# Designing a minibinder against a leotiomyceta protein

The target is a protein from leotiomyceta listed as D-arabinitol, or possibly one domain of it.

Target sequence: MPNITAHYANVADPDSVDDAIANIISKHGRIDNLVTSAGFTGNFDAISYPHDRIQRLWGVVVDGTYLFATRVARHLIERQAAGNMVPIGNMSGSIVNIPQPQAPYNAAKAAVSHLAASLALEWARHRIRVNCISPGYILTALASKILDENPDLRKKWTSLIPVGSMGVPEDLMGPITFLLSNASRYVTGANLRVDGGYTLT

Starting binder: DDDDEEEEQERLRKELEEMAKEMARLLKKLDGGVNDDGKPKVIAVVRFYESKVKGEAEAVPVPVEVPPKPPS

Backbone model:
């Protein structure tokens, strides 16, 4: 059975990232694969978006991905070991959602997918693959609670999804697992949309 | 407010646990869940947060998408 270990990490401080990685290695002896995810809420007109919120958003989403990916890559390279990384992006990195003003979030998610492509190129010679998954509307527990309180919003969000329903968290597990497995050994630098076709229309 | 944060943290933890279980099941089916050296894969699944005070955790909730495109 593969050893899957789950962590929350404070990405505001690079030393905290180093400590988290050291703790994983201490407990499990190694890291072979990495999945990173981050989320952030808040919609503000661009001209009045609170600067400290933008800094937090970018630091969590972009810096966090960079810090963990580079530290795990260093570990893999020092071990001369192959590895796979799957940063979780979002469909908002590829399209501009309307009507909400979410420019910093969109920029951050575009950066995640492009960072993945850049690192994939740089680390190919080290047998490290990096592939971004960009989910669409996924009915998480939080989203379900919000939408239970707002059924008109649920109908609005669902109406433009070509497959006719929102995804559930289980819909991401196959794609993630494929990218972590030997079945995807020739796939690197990808940005895989898992959005029920939402971004096609 | 504090209750909403605790609910969100619990929700995020459960989501991560379910994700880990499904990933392990699928990896075993896809390639046995092992590295080239025959040892079990070690997979770190990391969800980021940022705390204003070192040692404190703050959940970073998933953004709520707003309504779809207007009809043409």
């Amino acid at each position: 059975m593969p050893n899957i270990t789950a962590h929350y990490a404070n990405v505001a401080d690079p030393d905290s990232v180093d400590d988290a990685i050291a703790n994983i290695i201490s407990k499990h002896g190694r890291i072979d694969n990495l999945v990173t995810s981050a989320g952030f809420t808040g919609n503000f007109d661009a001209i009045s978006y609170p600067h400290d919120r933008i800094q937090r958003l970018w630091g969590v989403v972009v810096d966090g991905t960079y810090l963990f990916a580079t530290r795990v890559a260093r570990h893999l390279i020092e071990r001369q070991a192959a590895g796979n990384m799957v940063p979780i992006g979002n469909m908002s990195g590829s399209i501009v959602n309307i009507p909400q003003p979410q420019a910093p979030y969109n920029a951050a998610k575009a950066a995640v997918s492009h960072l993945a492509a850049s690192l994939a190129l740089e680390w190919a010679r080290h047998r490290i693959r990096v592939n971004c998954i960009s989910p669409g509307y996924i009915l998480t527990a939080l989203a379900s609670k919000i939408l239970d309180e707002n059924p008109d919003l649920r109908k609005k969000w669902t109406s433009l999804i070509p497959v006719g329903s929102m995804g559930v968290p289980e819909d991401l597990m196959g794609p993630i697992t494929f990218l972590l497995s030997n079945a995807s050994r020739y796939v690197t630098g990808a940005n895989l949309r898992v959005d029920g076709g939402y971004t096609l229309t | 407010d504090d209750d909403d944060e605790e609910e969100e943290q619990e929700r995020l933890r459960k989501e991560l646990e379910e994700m880990a279980k499904e990933m392990a099941r699928l990896l075993k089916k896809l390639d046995g869940g092992v590295n080239d050296d025959g040892k079990p894969k070690v997979i770190a699944v990391v969800r980021f947060y940022e705390s204003k005070v070192k040692g404190e955790a703050e959940a970073v909730p998933v953004p709520v998408e707003v309504p779809p495109k207007p009809p043409s």

Every structure and binding outcome here is a computational prediction, not a measurement.

## The binder's strands

V62M leaves the binder about equally good in predicted binding, so the starting design remains the reference, the best design so far and the base for each new variant. Neither valine nor methionine holds a lasting contact from this spot on the second strand. The pose shifts, and binder E50 loses its salt bridge to target R56 at no evident cost.

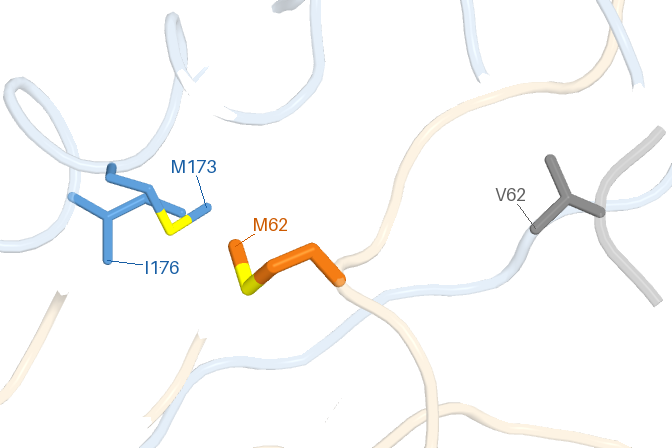
V62M near target M173 and I176, with the old binder overlaid on the new pose, the old side chain in gray, the new one in orange and target residues in blue. Dashes in these pictures mark polar contacts in a single prediction; the text follows the consensus of the predictions, so the two can differ.

Predicted binding under N35F, V46T and R47Q is impaired, and the variant is dropped. In the loop after the helix, F35 gives up asparagine's hydrogen bond to target D32. On the first strand, T46 adds hydrogen bonding to target S37, but Q47 loses the backbone pairing with target H7 and A9. Either loss could explain the decline.

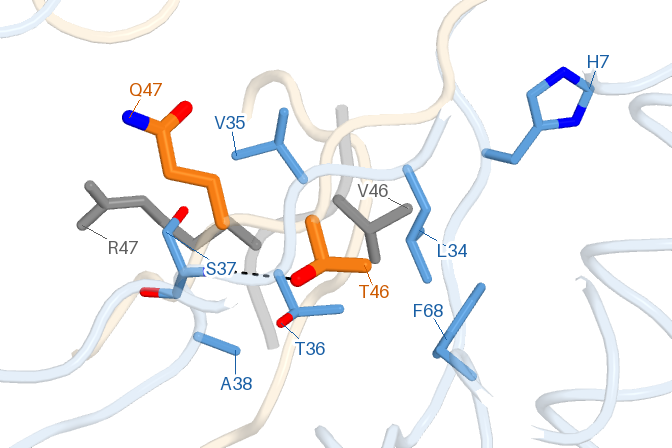
V46T and R47Q with target H7, T36, S37 and F68.

The next variant combines A44E, R47E and K69P, and the predicted outcome is a decline. E44 and E47 keep their backbone pairing, while P69 in the tail trades target L160 for N43. E44 also brings a charge against the hydrophobic target residues I24 and L34, a plausible penalty, though it is not tested alone. None of these mutations is kept.

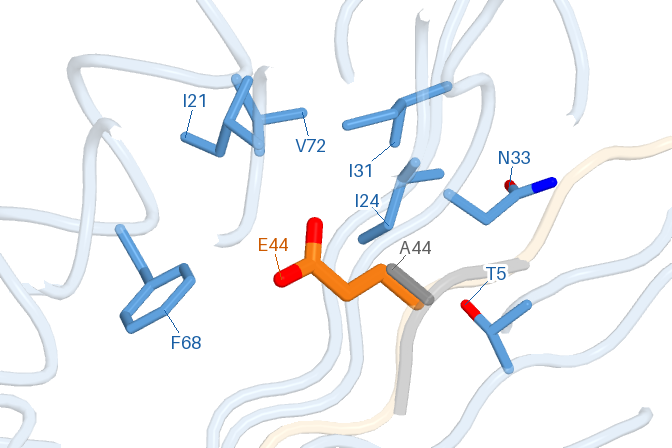
A44E among target I21, I24, I31 and V72.

Versus the reference, A44L is predicted to bind better, and it becomes the new reference. Alanine offered only backbone hydrogen bonds to target N33 and V35. Leucine keeps these and reaches target I31 and L34, probably filling hydrophobic space that a methyl group leaves empty. The pose also rearranges: the binder's second strand, formerly near target G39 and W157, now runs beside target N3 to H7.

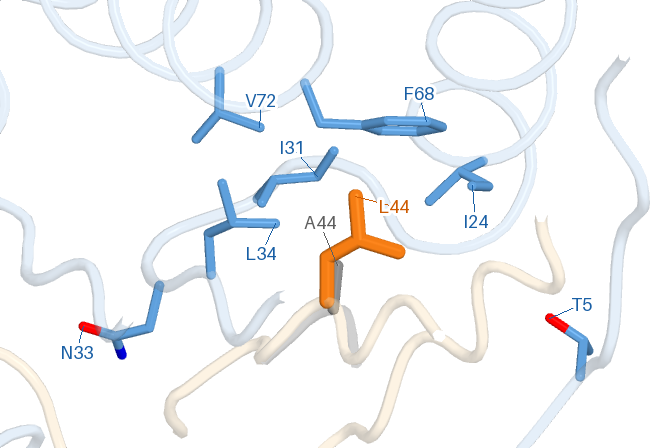
A44L with target I24, I31, L34 and F68.

## The helix and the loop after it

The modelled result of E5D, E22R and D36E is a loss of binding strength, so they are set aside. Binder position 5 has no stable contact either way, E36 preserves the loop's salt bridge to target R127, and R22 on the helix adds one to target E170. These local contacts do not explain the loss, although the pose shifts and the binder's second strand loses packing at P61 and P63.

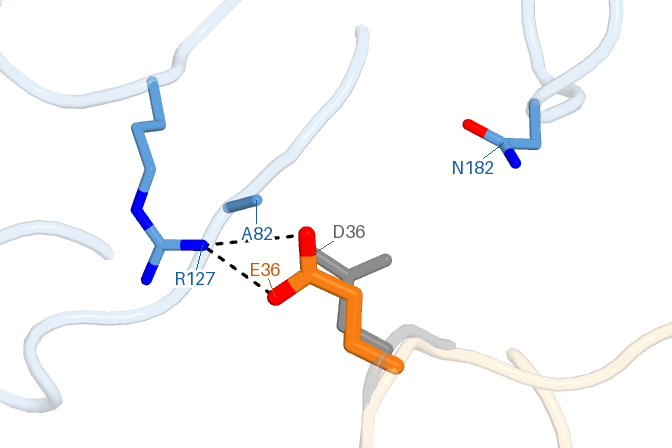
D36E with target A82, R127 and N182.

Together, M23I, L27Y and I43L give a binder of about the same predicted strength, and the reference stands. On the helix, position 23 moves from target T177 to M173 and I176, while Y27 keeps target L180 and S181 but loses T177. On the first strand, L43 meets target N33 and L180 as isoleucine did. This surface seems to accept several shapes of largely nonpolar side chain.

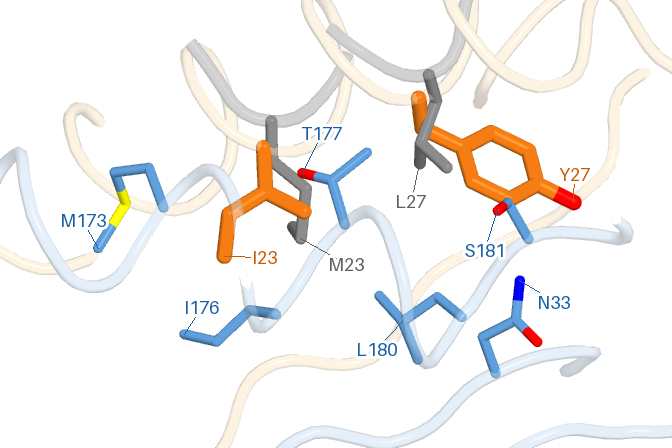
L27Y and M23I with target M173, I176, L180 and S181.

Computed binding under L26Q is preserved, and the reference keeps its leucine. Glutamine lies against the same target residues, M173 and T177, and adds hydrogen bonds to T177 and the G174 backbone. These bonds may only repay the cost of taking an amide out of water.

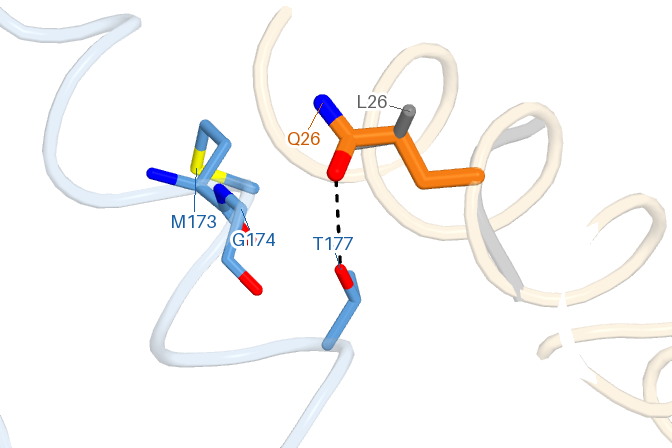
L26Q with target M173, G174 and T177.

## Polar contacts around the sheet

With E65Q on the second strand, the prediction is essentially no change, and E65 stays. Glutamine reproduces glutamate's backbone and side-chain hydrogen bonds to target N3, which suggests that the charge is dispensable in this pose.

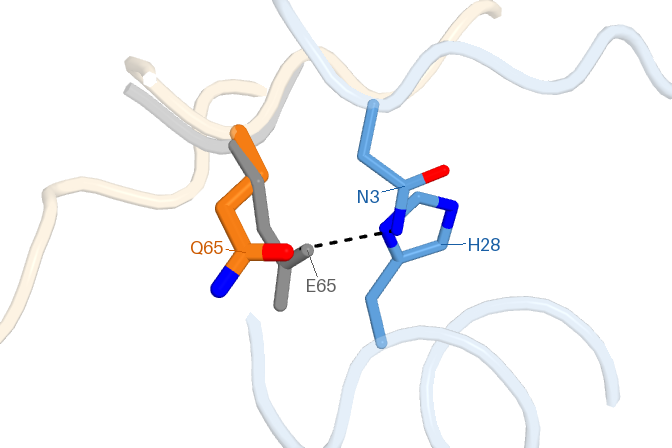
E65Q with target N3 and H28.

Against the reference, the variant with D31F, K39D and E50D is predicted to bind far worse and is discarded. It yields no reliable bound structure, so only the old contacts offer clues. D31, at the end of the helix, hydrogen bonds to the backbone of target N182, which a phenylalanine side chain cannot do. E50, on the first strand, forms salt bridges with target R53 and R56 that a shorter aspartate may struggle to reach. K39D might seem helpful, since it removes a positive loop charge next to target R30, but the individual effects cannot be separated.

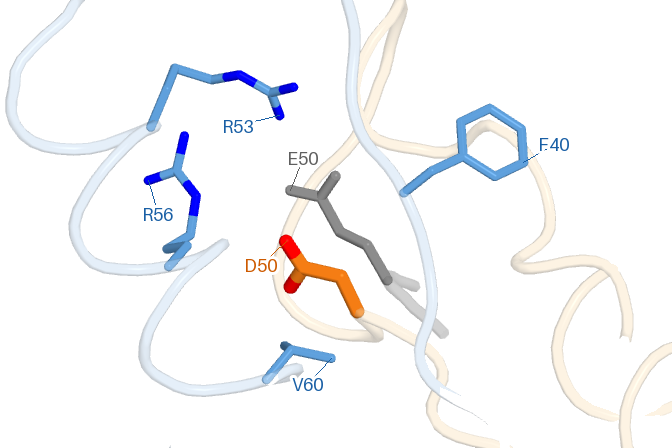
E50D with target F40, R53, R56 and V60.

## The second strand and the helix face

The outcome of P63A is a large predicted improvement, and it joins A44L in the reference. Proline rested against target H7, I24 and H28, but it has no backbone NH to donate. Alanine supplies one, and position 63 now pairs with the backbone of target T5. Better strand pairing probably outweighs the reduced side-chain contact.

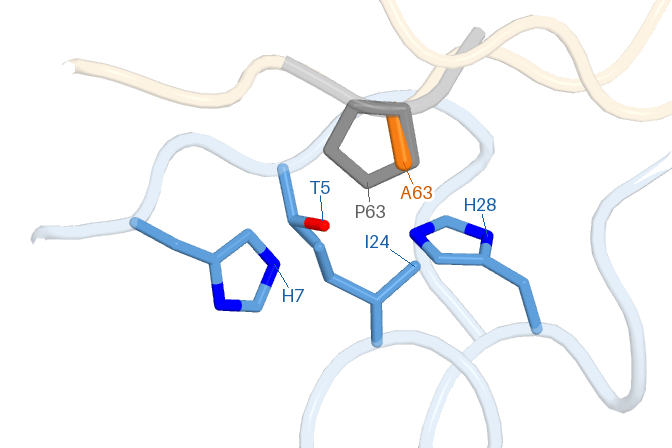
P63A with target T5, H7, I24 and H28.

E22R, now on its own, leaves predicted affinity about where it was and is not adopted. Arginine keeps the helix's contact with target M173 and again forms a salt bridge to target E170. Competition from water may be why the charge pair adds so little.

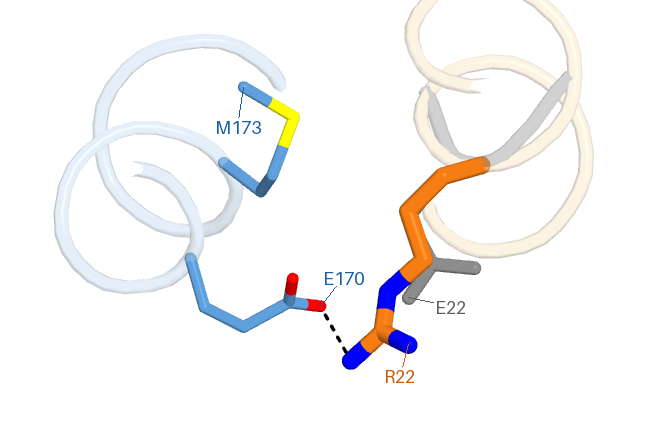
E22R with target E170 and M173.

Predicted binding under E65L is severely impaired, so glutamate is retained. In the reference, E65 pairs with the backbone of target N3 and hydrogen bonds to target H28. Leucine loses both interactions and only grazes H28. Since glutamine was tolerated earlier, this strand end appears to need a side chain that can hydrogen bond, though not necessarily a charged one.

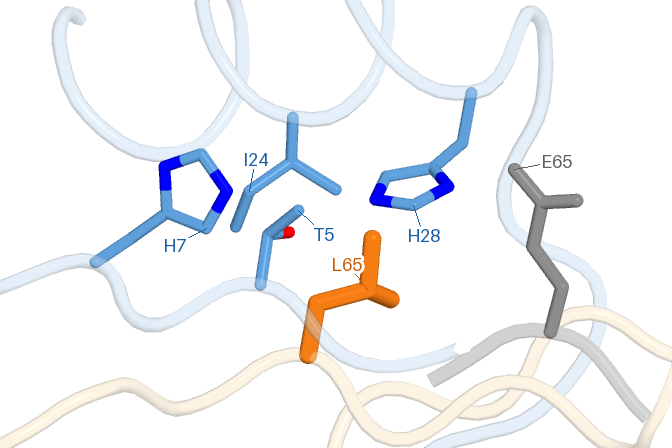
E65L with target T5, H7, I24 and H28, with the old binder overlaid on the new pose.

L26Q is tried again on the current reference, and the computed outcome is no real change. This time glutamine touches only target T177, losing M173 and making none of its earlier hydrogen bonds. Similar results with and without those bonds suggest that they matter little. L26 stays.

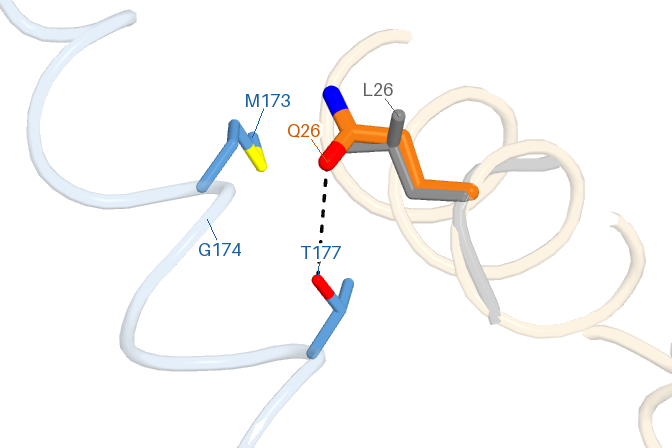
L26Q beside target M173, G174 and T177.

## The hydrophobic patch around target F68

Compared with the reference, the combination of M23I, F48L and P61L is predicted to bind better, and all three are carried forward. On the helix, I23 keeps target I176 but lets go of V35 and M173. On the first strand, L48 covers less of the target than phenylalanine did, yet retains V11, A38, G64, F68 and its backbone pairing. On the second strand, L61 keeps proline's contacts with target H7, Y8 and F68 and adds I24. That extra hydrophobic packing may help, and M23I appeared earlier in a neutral variant, but no single mutation can be credited.

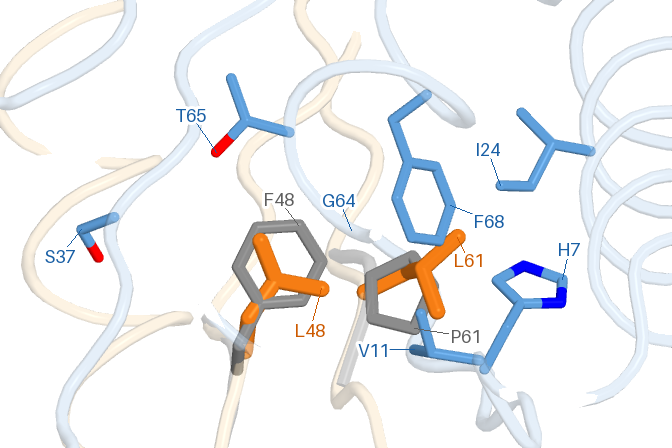
F48L and P61L with target H7, V11, I24, G64 and F68.

For R47Q, L48I and L61V, the expected effect on binding is about nil, and the reference is unchanged. Q47 hydrogen bonds to the backbone of target S37, which arginine only brushed. I48 exchanges target V11 for V60, and V61 loses target Y8 while holding H7, I24 and F68. Both keep their backbone pairing, so these sites seem to accept more than one branched hydrophobic residue.

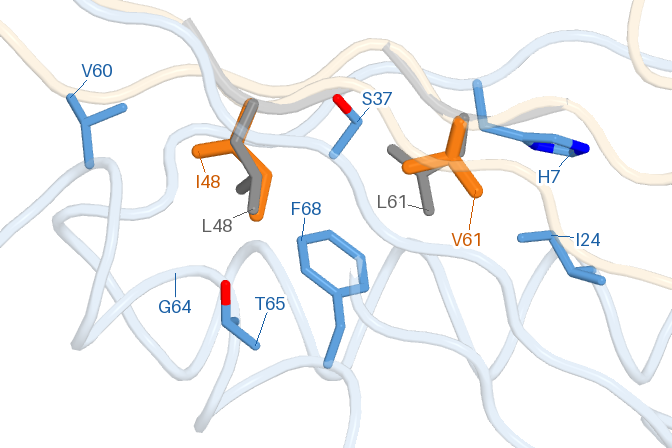
L48I and L61V with target H7, I24, V60 and F68.

## The whole interface

The best design carries M23I, A44L, F48L, P61L and P63A. It is predicted to bind far better than the starting binder, and its interface is modelled with confidence.

Final binder: DDDDEEEEQERLRKELEEMAKEIARLLKKLDGGVNDDGKPKVILVVRLYESKVKGEAEAVLVAVEVPPKPPS

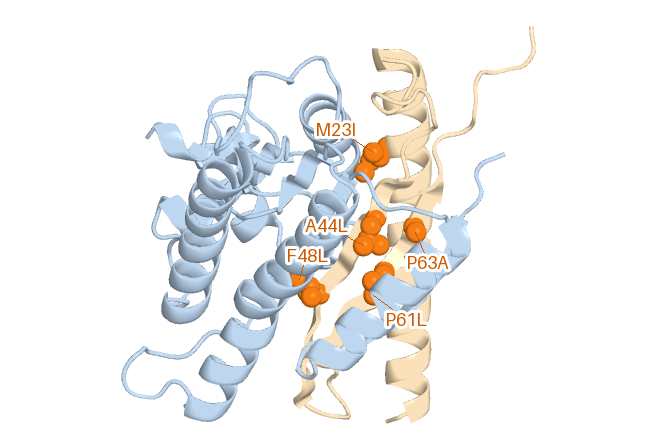
The final complex, with the target in pale blue, the binder in pale orange and the side chains that differ from the start as orange spheres.

The predictions favor a binder whose strands pair with the target's own: positions 42 to 48 along target D32 to G39, and positions 57 to 65 along target V11 back to N3. The clearest single gains come from leucine at binder position 44, against target I31 and L34, and from alanine in place of proline at 63, opposite target T5. Branched hydrophobic side chains suit binder positions 48 and 61 around target F68, while 65 does best with a hydrogen-bonding residue such as glutamate or, in an earlier reference, glutamine.

Binder helix positions 23, 26 and 27 cover the target from M173 to S181 and tolerate some variety, but extra polar bonds from 22 or 26 bring no predicted gain. The predictions argue most directly against leucine at 65 and proline at 63. More tentatively, because those mutations came in groups, they favor keeping charge away from binder position 44 and preserving the polar contacts of binder D31, N35 and E50.